A phenylalanine stands out from one helix of the target, a carrier domain-containing protein from Micromonosporaceae, with valines and acidic residues lying beside it. The binder is a nanobody, and its loops are called CDR1, CDR2 and CDR3. All structures and binding outcomes here are a model's predictions, not measurements.

Target sequence: MQATFAAVAERISVTSGVAVDRLRPETTLKELALDSFLLVEMAVDLQEEFDAIFTQEDLHRVSTVGDLVELLNTTQAADVRARSAANHG

Starting nanobody: QVQLVESGGGLVQAGGSLRLSCTASGRTPNIPNGAWFRQAPGKEREFLATVVSDDSLKYYMDSVKGRFTISRDKGKNTVYLQMDSLKPEDTAVYYCTASQKYSRGDRYWGQGTQVTVSS

In silico complex, binder last:
Amino acid sequence: MQATFAAVAERISVTSGVAVDRLRPETTLKELALDSFLLVEMAVDLQEEFDAIFTQEDLHRVSTVGDLVELLNTTQAADVRARSAANHG
Amino acid sequence: QVQLVESGGGLVQAGGSLRLSCTASGRTPNIPNGAWFRQAPGKEREFLATVVSDDSLKYYMDSVKGRFTISRDKGKNTVYLQMDSLKPEDTAVYYCTASQKYSRGDRYWGQGTQVTVSS
């Protein structure tokens, strides 16, 4: 299932308390005042919601909400599995 | 109900090692993610590390990175925390927590296990 900015922004709004209409793709995660635990919990919840697979290093490179949406979409478990099967050639 | 049981705590000298275990039992034995926290007397609960089930995403706070290792055995419904190079400031009650995949409704906490590091 693809992640959209709207869906991710709704999740961030619930976790951070920031109104969804104040969130933009350029909004940084630091601006949201999320500590490391809240960020990780949100990331884990999003991975489960969108069936995404990414590493701590991947997450560490995320600066903005837009980056997070992109990470979720580029790490879809179905795509990762498909690439692994293709490499067995 | 799901119960989380921590074990492996105890008294150890500085520089020593301990391995904590957190095993889920009850109606939902599958642990899709797991995390460790600690709380020293008079301090706020501190997040330490987490692991996510499918890709073993592991996140460590800087205070423990390189010294602590989180891991998971899905077949045993167990999350581990290997603690090396222990320091007196690591003295705390260590808690594990987990939540069910897809529900996000319930988060389970263990009762905690005491770790005491003497100088």

Numbering runs sequentially along each chain, without an antibody scheme. Mutations are always in the binder, and each candidate is built on, and compared with, the best design so far.

## Candidate 1

Would you keep or drop p.Pro32Lys + p.Tyr59Ile + p.Tyr102His? Tyr59 in CDR2 rests on target Val40 and Gln56, Tyr102 in CDR3 grazes target Glu48, and Pro32 in CDR1 has no steady partner.

Drop it; predicted binding suffers. The complex cannot be modelled with confidence. Losing the Tyr59 ring may matter, since it has the most contact of the three.

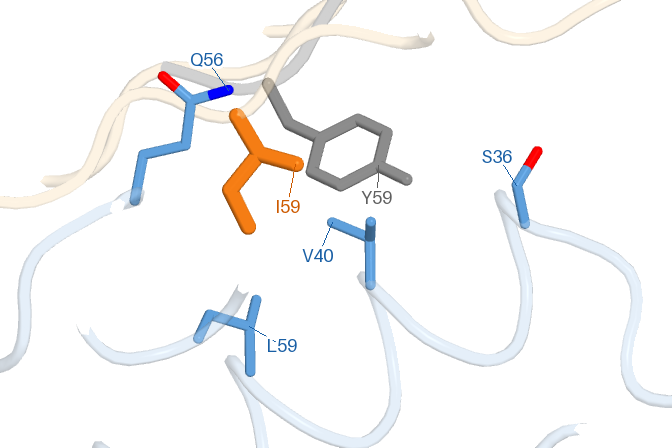
p.Tyr59Ile near target Val40, Gln56 and Leu59, with the old side chain gray, the new one orange and target residues blue. In every panel, a dashed line is a polar contact in that particular model; a bond that most other predictions lack is treated as absent in the text.

## Candidate 2

Can I order p.Leu57Tyr + p.Lys58Ile + p.Arg104Asp without losing predicted binding? In CDR2, Leu57 lies against target Thr55 and Gln56, and Lys58 brushes that glutamine. Arg104 in CDR3 sits near the like-charged target Arg11.

Yes, predicted binding holds steady, though the mutations are not carried forward. Tyr57 adds target Gln47 and Phe54, Ile58 still brushes Gln56, and Asp104 finds no partner. The wider contact and lost repulsion bring no evident benefit.

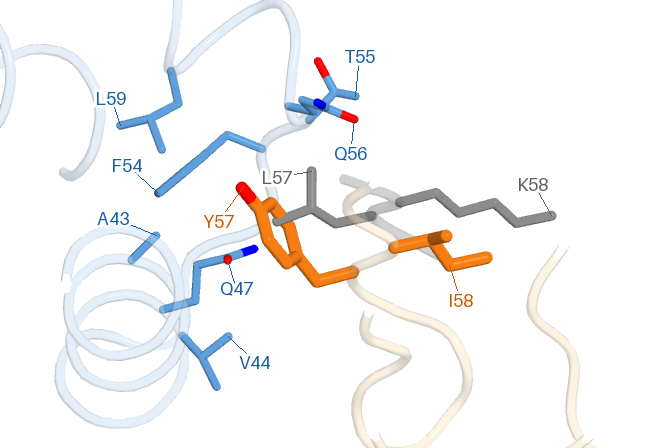
p.Leu57Tyr and p.Lys58Ile near target Gln47, Phe54, Thr55 and Gln56.

## Candidate 3

Would p.Val52Ser + p.Lys101Arg change modelled binding? Val52 in CDR2 touches target Val44, and Lys101 in CDR3 leans on target Glu48.

Yes, predicted binding is far stronger, and this becomes the best design so far. Ser52 only skims target Val44 and Gln47, while Arg101 meets target Asp45 and forms a salt bridge with Glu48. Binder Tyr59 gains target Leu59 and His60, and binder Tyr102 hydrogen-bonds to the Asp45 backbone. Arginine's broad charged tip plausibly suits this acidic patch, and the smaller serine may let the binder settle differently.

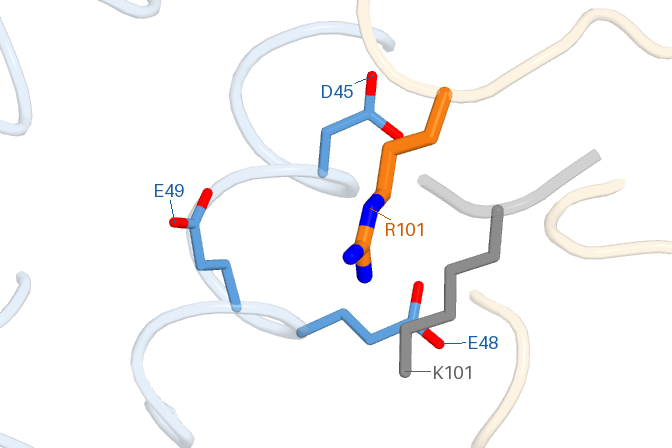
p.Lys101Arg near target Asp45, Glu48 and Glu49, with the old binder laid onto the new pose.

## Candidate 4

Does p.Asn33Gln + p.Tyr59Asp compromise computed binding? Asn33 in CDR1 touches target Val44. Tyr59 now spans target Val40, Gln56, Leu59 and His60, hydrogen-bonding to the histidine.

Yes, predicted binding falls sharply, and the pair is discarded. No dependable arrangement of the two proteins emerges. A short, charged aspartate seems a poor substitute for a ring covering partly nonpolar surface.

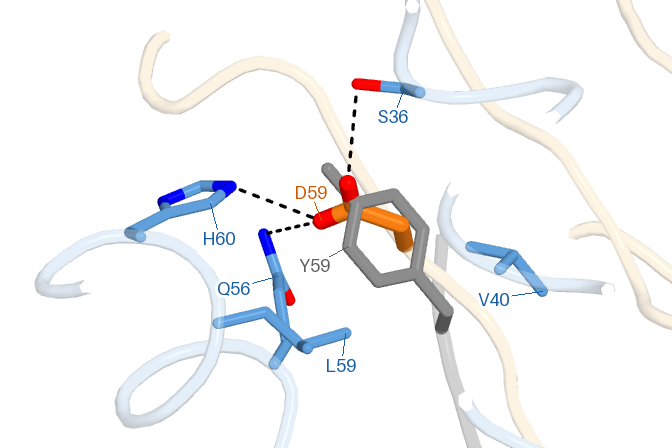
p.Tyr59Asp near target Val40, Gln56, Leu59 and His60.

## Candidate 5

Would you tell me whether p.Asn33Arg + p.Arg107Glu is predicted to bind more tightly or more loosely? Asn33 contacts target Val44, while Arg107 in CDR3 lies on target Phe37 and pairs with Glu41.

More loosely, the model predicts, so it is set aside. Arg33 forms salt bridges with target Glu41 and Asp45, but Glu107 puts a negative charge beside Glu41. That repulsion, along with lost hydrogen bonds from binder Ser56 and Tyr59, may outweigh the new bridges.

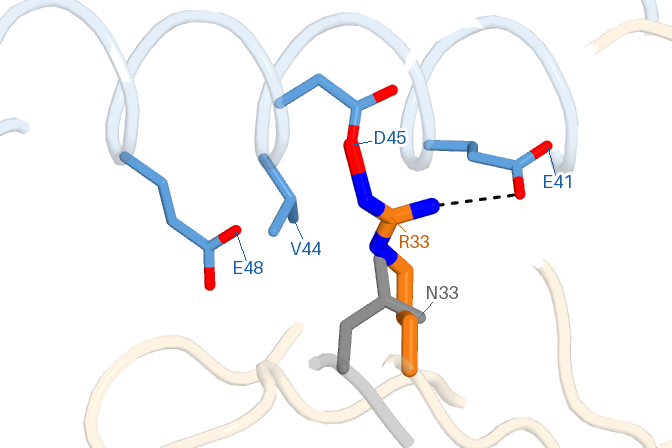
p.Asn33Arg near target Glu41, Val44 and Asp45.

## Candidate 6

Is p.Ser99Leu + p.Arg104Tyr one to keep or drop? In CDR3, Ser99 hydrogen-bonds to target Glu41, and Arg104 now touches target Thr15 and bonds to its backbone.

Drop it; predicted binding is much weaker. The model cannot place the binder reliably. Leucine cannot donate serine's hydrogen bond and may crowd the glutamate, although the loss of Arg104 could also contribute.

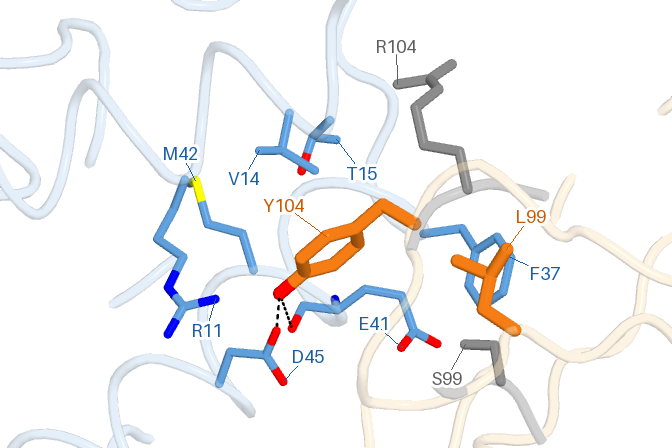
p.Arg104Tyr and p.Ser99Leu near target Arg11, Thr15 and Glu41.

## Candidate 7

Is it safe to order p.Tyr59Phe + p.Arg104Thr? Tyr59 donates or accepts a hydrogen bond at target His60 while covering Val40, Gln56 and Leu59, and Arg104 holds target Thr15.

No, expect a large drop in binding; neither mutation stays. Phe59 keeps most of the packing and adds target Val44 but loses His60, and Thr104 has no steady contact. The tyrosine hydroxyl may be important, though this pair does not isolate it.

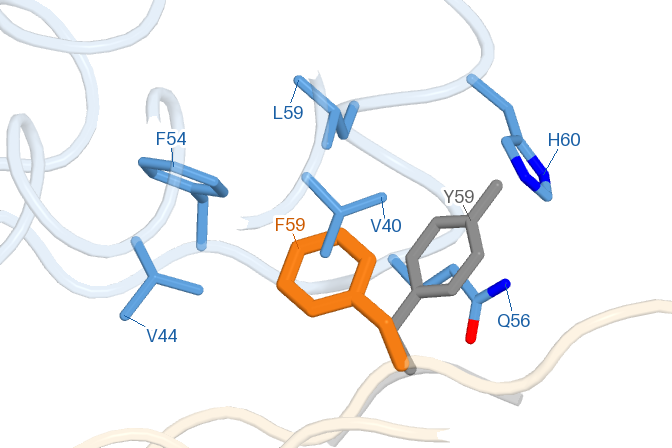
p.Tyr59Phe near target Val40, Val44, Gln56 and His60.

## Candidate 8

Would p.Thr50Ser + p.Ser52Ala be expected to bind any differently? Both CDR2 residues make only glancing contact, Thr50 with target Val40 and Ser52 with target Val44 and Gln47.

Yes, far more weakly in the prediction, so both are left behind. The new side chains still skim the valines, yet binder Arg101 loses target Asp45 and its bridge to Glu48. These small residues may help position the binder, but their own contacts do not explain so large a loss.

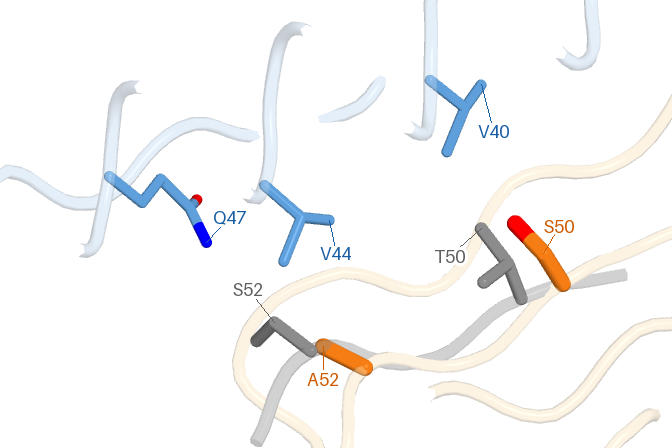
p.Ser52Ala and p.Thr50Ser near target Val40, Val44 and Gln47.

## Candidate 9

Tell me, does p.Ser53Ile + p.Ser56Tyr + p.Leu57Tyr compromise predicted binding? In CDR2, Ser53 grazes target Glu48, Ser56 touches target Ile53 and hydrogen-bonds to Gln47, and Leu57 covers target Val44, Phe54 and Thr55.

Yes, severely by the model's account, and the candidate is dropped. Tyr56 loses the hydrogen bond, Tyr57 shifts to target Gln47 and Glu48, and binder Tyr59 lets go of target His60. Three larger side chains together may push the loop out of place.

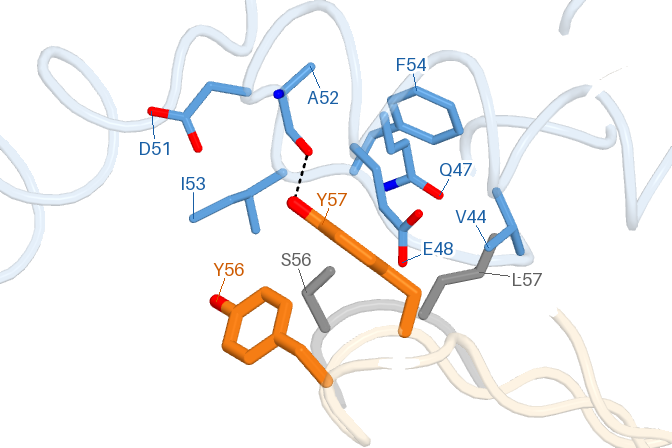
p.Leu57Tyr and p.Ser56Tyr near target Gln47, Glu48 and Ile53.

## Candidate 10

Is p.Leu57Tyr + p.Tyr102Arg + p.Arg104Glu predicted to bind more tightly or more loosely? Leu57 covers target Val44, Phe54 and Thr55, and Arg104 holds target Thr15. Tyr102 lies among target Arg11, Asp45, Leu46 and Glu49, hydrogen-bonding to both acidic residues.

Much more loosely, as computed, so it goes no further. Tyr57 touches only target Val44 and Gln47, Glu104 has no partner, and Arg102 presses against target Arg11. That meeting of positive charges probably hurts, as may binder Tyr59 losing its bond to target His60.

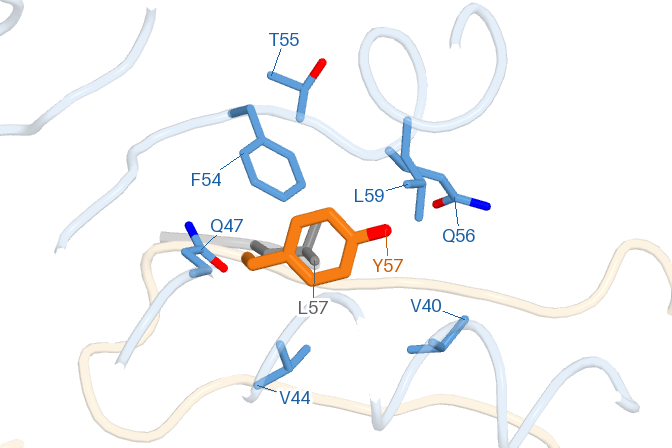
p.Leu57Tyr near target Val44, Gln47, Phe54 and Thr55.

## Candidate 11

Would you keep p.Ser56His + p.Tyr59His or drop it? Ser56 hydrogen-bonds to target Gln47, and Tyr59 stretches from target Val40 to His60.

Drop it; modelled binding suffers badly. His56 makes no steady contact. His59 bonds to target Gln47 and Gln56 but misses Leu59 and His60, suggesting that new polar contacts cannot replace tyrosine's reach.

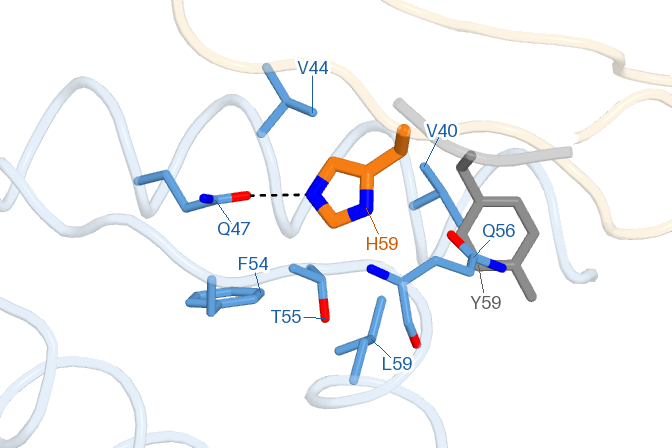
p.Tyr59His near target Val40, Gln47 and Gln56.

## Candidate 12

Can I order p.Pro32Tyr + p.Ser56Thr + p.Leu57Phe without worrying about binding? Pro32 has no steady contact, Ser56 meets target Gln47 and Ile53, and Leu57 rests on target Val44, Phe54 and Thr55.

Yes, binding is predicted to improve, making this the best design so far. Tyr32 reaches target Glu48, Thr56 gives up the hydrogen bond, and Phe57 adds target Gln47 and Gln56 to leucine's contacts. Binder Phe47 also gains target Ser36 and Val40. A flat ring without a hydroxyl may fit position 57 well, but the three mutations share the credit.

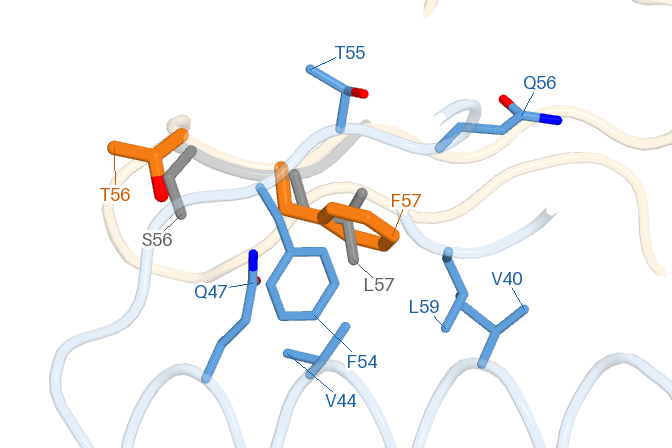
p.Leu57Phe and p.Ser56Thr near target Val44, Gln47, Phe54, Thr55 and Gln56.

## Candidate 13

Would p.Thr50Leu + p.Tyr59Gln make a difference? Both existing residues sit on target Val40, and Tyr59 continues to target Gln56, Leu59 and His60.

Yes, predicted binding is far weaker, and the pair is rejected. Leu50 adds target Phe37, but Gln59 retains only Val40 and Gln56. The extra nonpolar contact apparently cannot make up for losing Leu59 and His60.

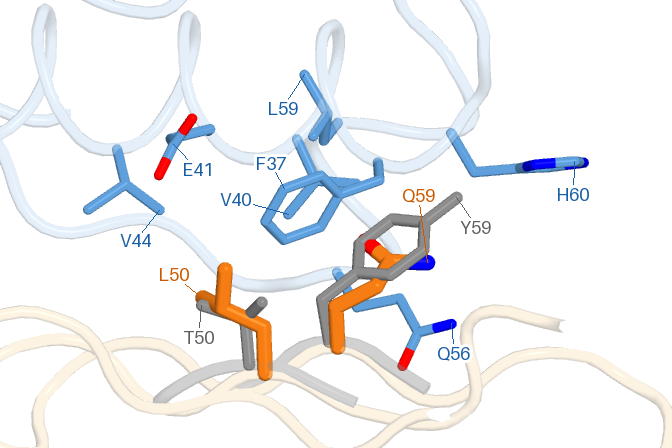
p.Tyr59Gln and p.Thr50Leu near target Phe37, Val40 and His60.

## Candidate 14

Is modelled binding compromised by p.Asn33Ile + p.Arg107Ser? Asn33 now just brushes target Glu41, Val44 and Asp45, while Arg107 lies on target Phe37 and bridges to Glu41.

No, predicted binding is intact, though with no gain the pair is not adopted. Ile33 has no steady contact and Ser107 merely skims Phe37. The bridge seems dispensable, perhaps offset by binder Arg101 regaining target Asp45 and binder Ser53 making a backbone bond to target Glu48.

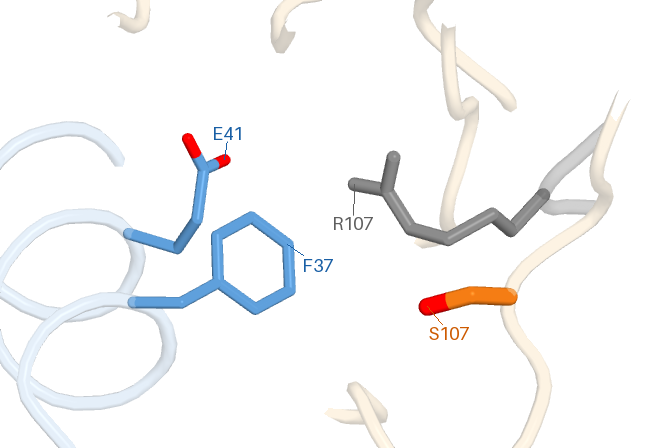
p.Arg107Ser near target Phe37 and Glu41.

## Candidate 15

Could you say whether p.Ser52Thr + p.Tyr59Val is expected to tighten or loosen binding? Ser52 grazes target Val44, and Tyr59 covers target Val40, Gln56, Leu59 and His60.

It loosens predicted binding greatly and is not kept. Thr52 sits more fully on Val44, but Val59 falls short of Leu59 and His60, and binder Phe57 loses target Gln56. Valine is probably too small for this stretch of surface.

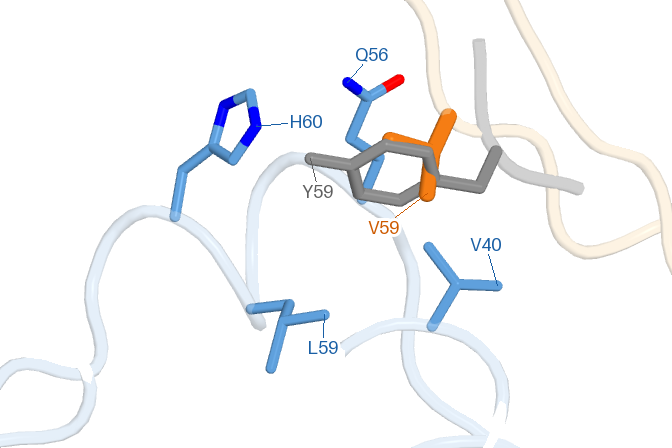
p.Tyr59Val near target Val40, Gln56, Leu59 and His60.

## Candidate 16

Should p.Asn33Thr + p.Phe57Ile be kept or dropped? Asn33 brushes target Glu41, Val44 and Asp45, and Phe57 spreads over target Val44, Gln47, Phe54, Thr55 and Gln56.

Dropped; computed binding falls steeply. Thr33 hydrogen-bonds to Glu41, but Ile57 holds only Gln47, and binder Tyr59 loses target His60. A branched side chain likely cannot fill the ring's place, unsettling its neighbour too.

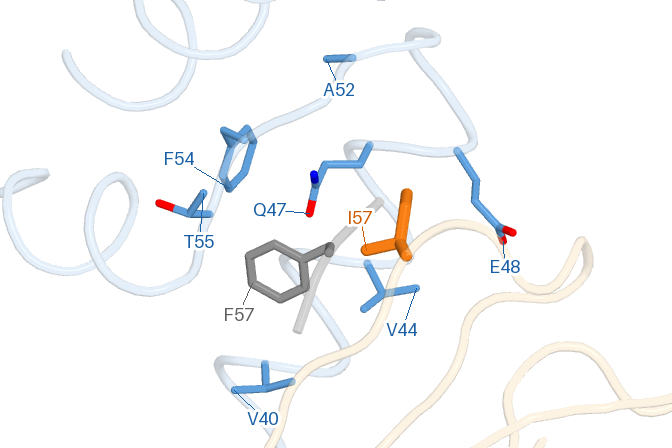
p.Phe57Ile near target Val44, Gln47, Phe54 and Thr55.

## Candidate 17

Could I order p.Ser53Ala + p.Tyr102Asp without sacrificing predicted binding? Ser53 skims target Glu48, and Tyr102 now only grazes target Arg11 and Asp45.

Yes, binding is expected to stay about level, and the best design so far stands. Neither new residue contacts the target steadily, so there was probably little to lose at either position.

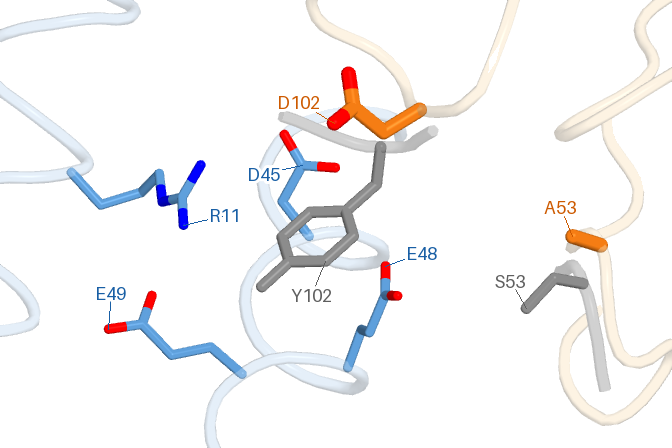
p.Tyr102Asp and p.Ser53Ala near target Arg11, Asp45 and Glu48.

## Candidate 18

Would p.Gly34Tyr + p.Tyr102Asp alter computed binding? Gly34 in CDR1 has no steady partner, and Tyr102 lightly touches target Arg11 and Asp45.

Yes, predicted binding is stronger, and both mutations are kept. Neither new residue has a steady target contact, but binder Tyr32 now lies on target Glu41, Val44 and Asp45. Because p.Tyr102Asp was part of a neutral pair before, Tyr34 reshaping CDR1 is a plausible, unproven explanation.

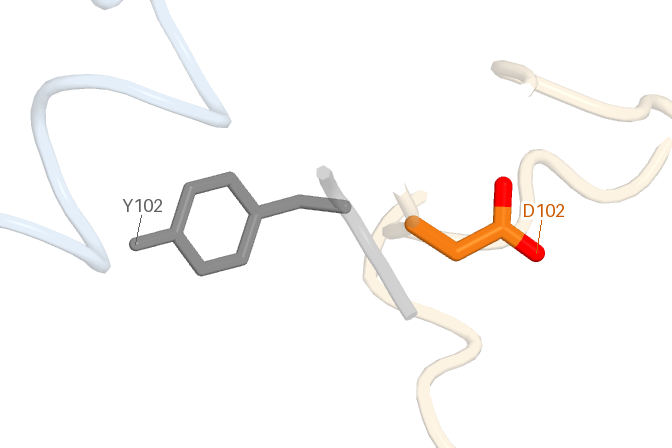
p.Tyr102Asp, with the old binder laid onto the new pose and no target residue close enough to draw.

## What the target wants

Candidate 18 is the overall best, with a confidently modelled interface and far stronger predicted binding than the start. It carries p.Pro32Tyr + p.Gly34Tyr + p.Val52Ser + p.Ser56Thr + p.Leu57Phe + p.Lys101Arg + p.Tyr102Asp.

Final sequence: QVQLVESGGGLVQAGGSLRLSCTASGRTPNIYNYAWFRQAPGKEREFLATVSSDDTFKYYMDSVKGRFTISRDKGKNTVYLQMDSLKPEDTAVYYCTASQRDSRGDRYWGQGTQVTVSS

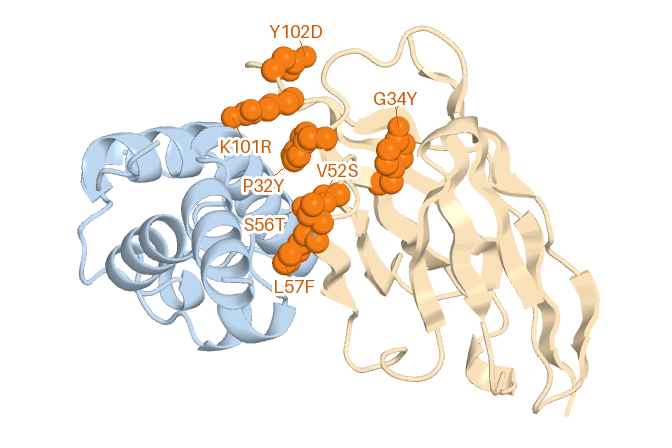
The final complex, with the target pale blue, the binder pale orange and side chains that differ from the start as orange spheres.

The predictions favor aromatic cover for the target's exposed helical surface. Binder framework residues Phe37 and Phe47 meet target Phe37, binder Phe57 spans target Val44, Gln47 and Phe54 through Gln56, and binder Tyr59 reaches from target Val40 to a hydrogen bond with His60. Every candidate replacing Tyr59 fares worse, although each also carries another mutation.

Along the target's acidic residues, they favor positive charge and hydrogen-bond donors. Binder Arg101 ends up bridging to target Asp45 and Glu49, while binder Ser99 and the more replaceable Arg107 engage target Glu41. Binder Tyr32 lies across this patch, probably supported by Tyr34, and the modest side chains of Thr50 and Ser52 suit the approach to the target's valines.

The predictions argue against shortening binder positions 57 or 59, crowding CDR2 with several bulky residues at once, and adding a negative charge beside target Glu41 or another positive one against target Arg11.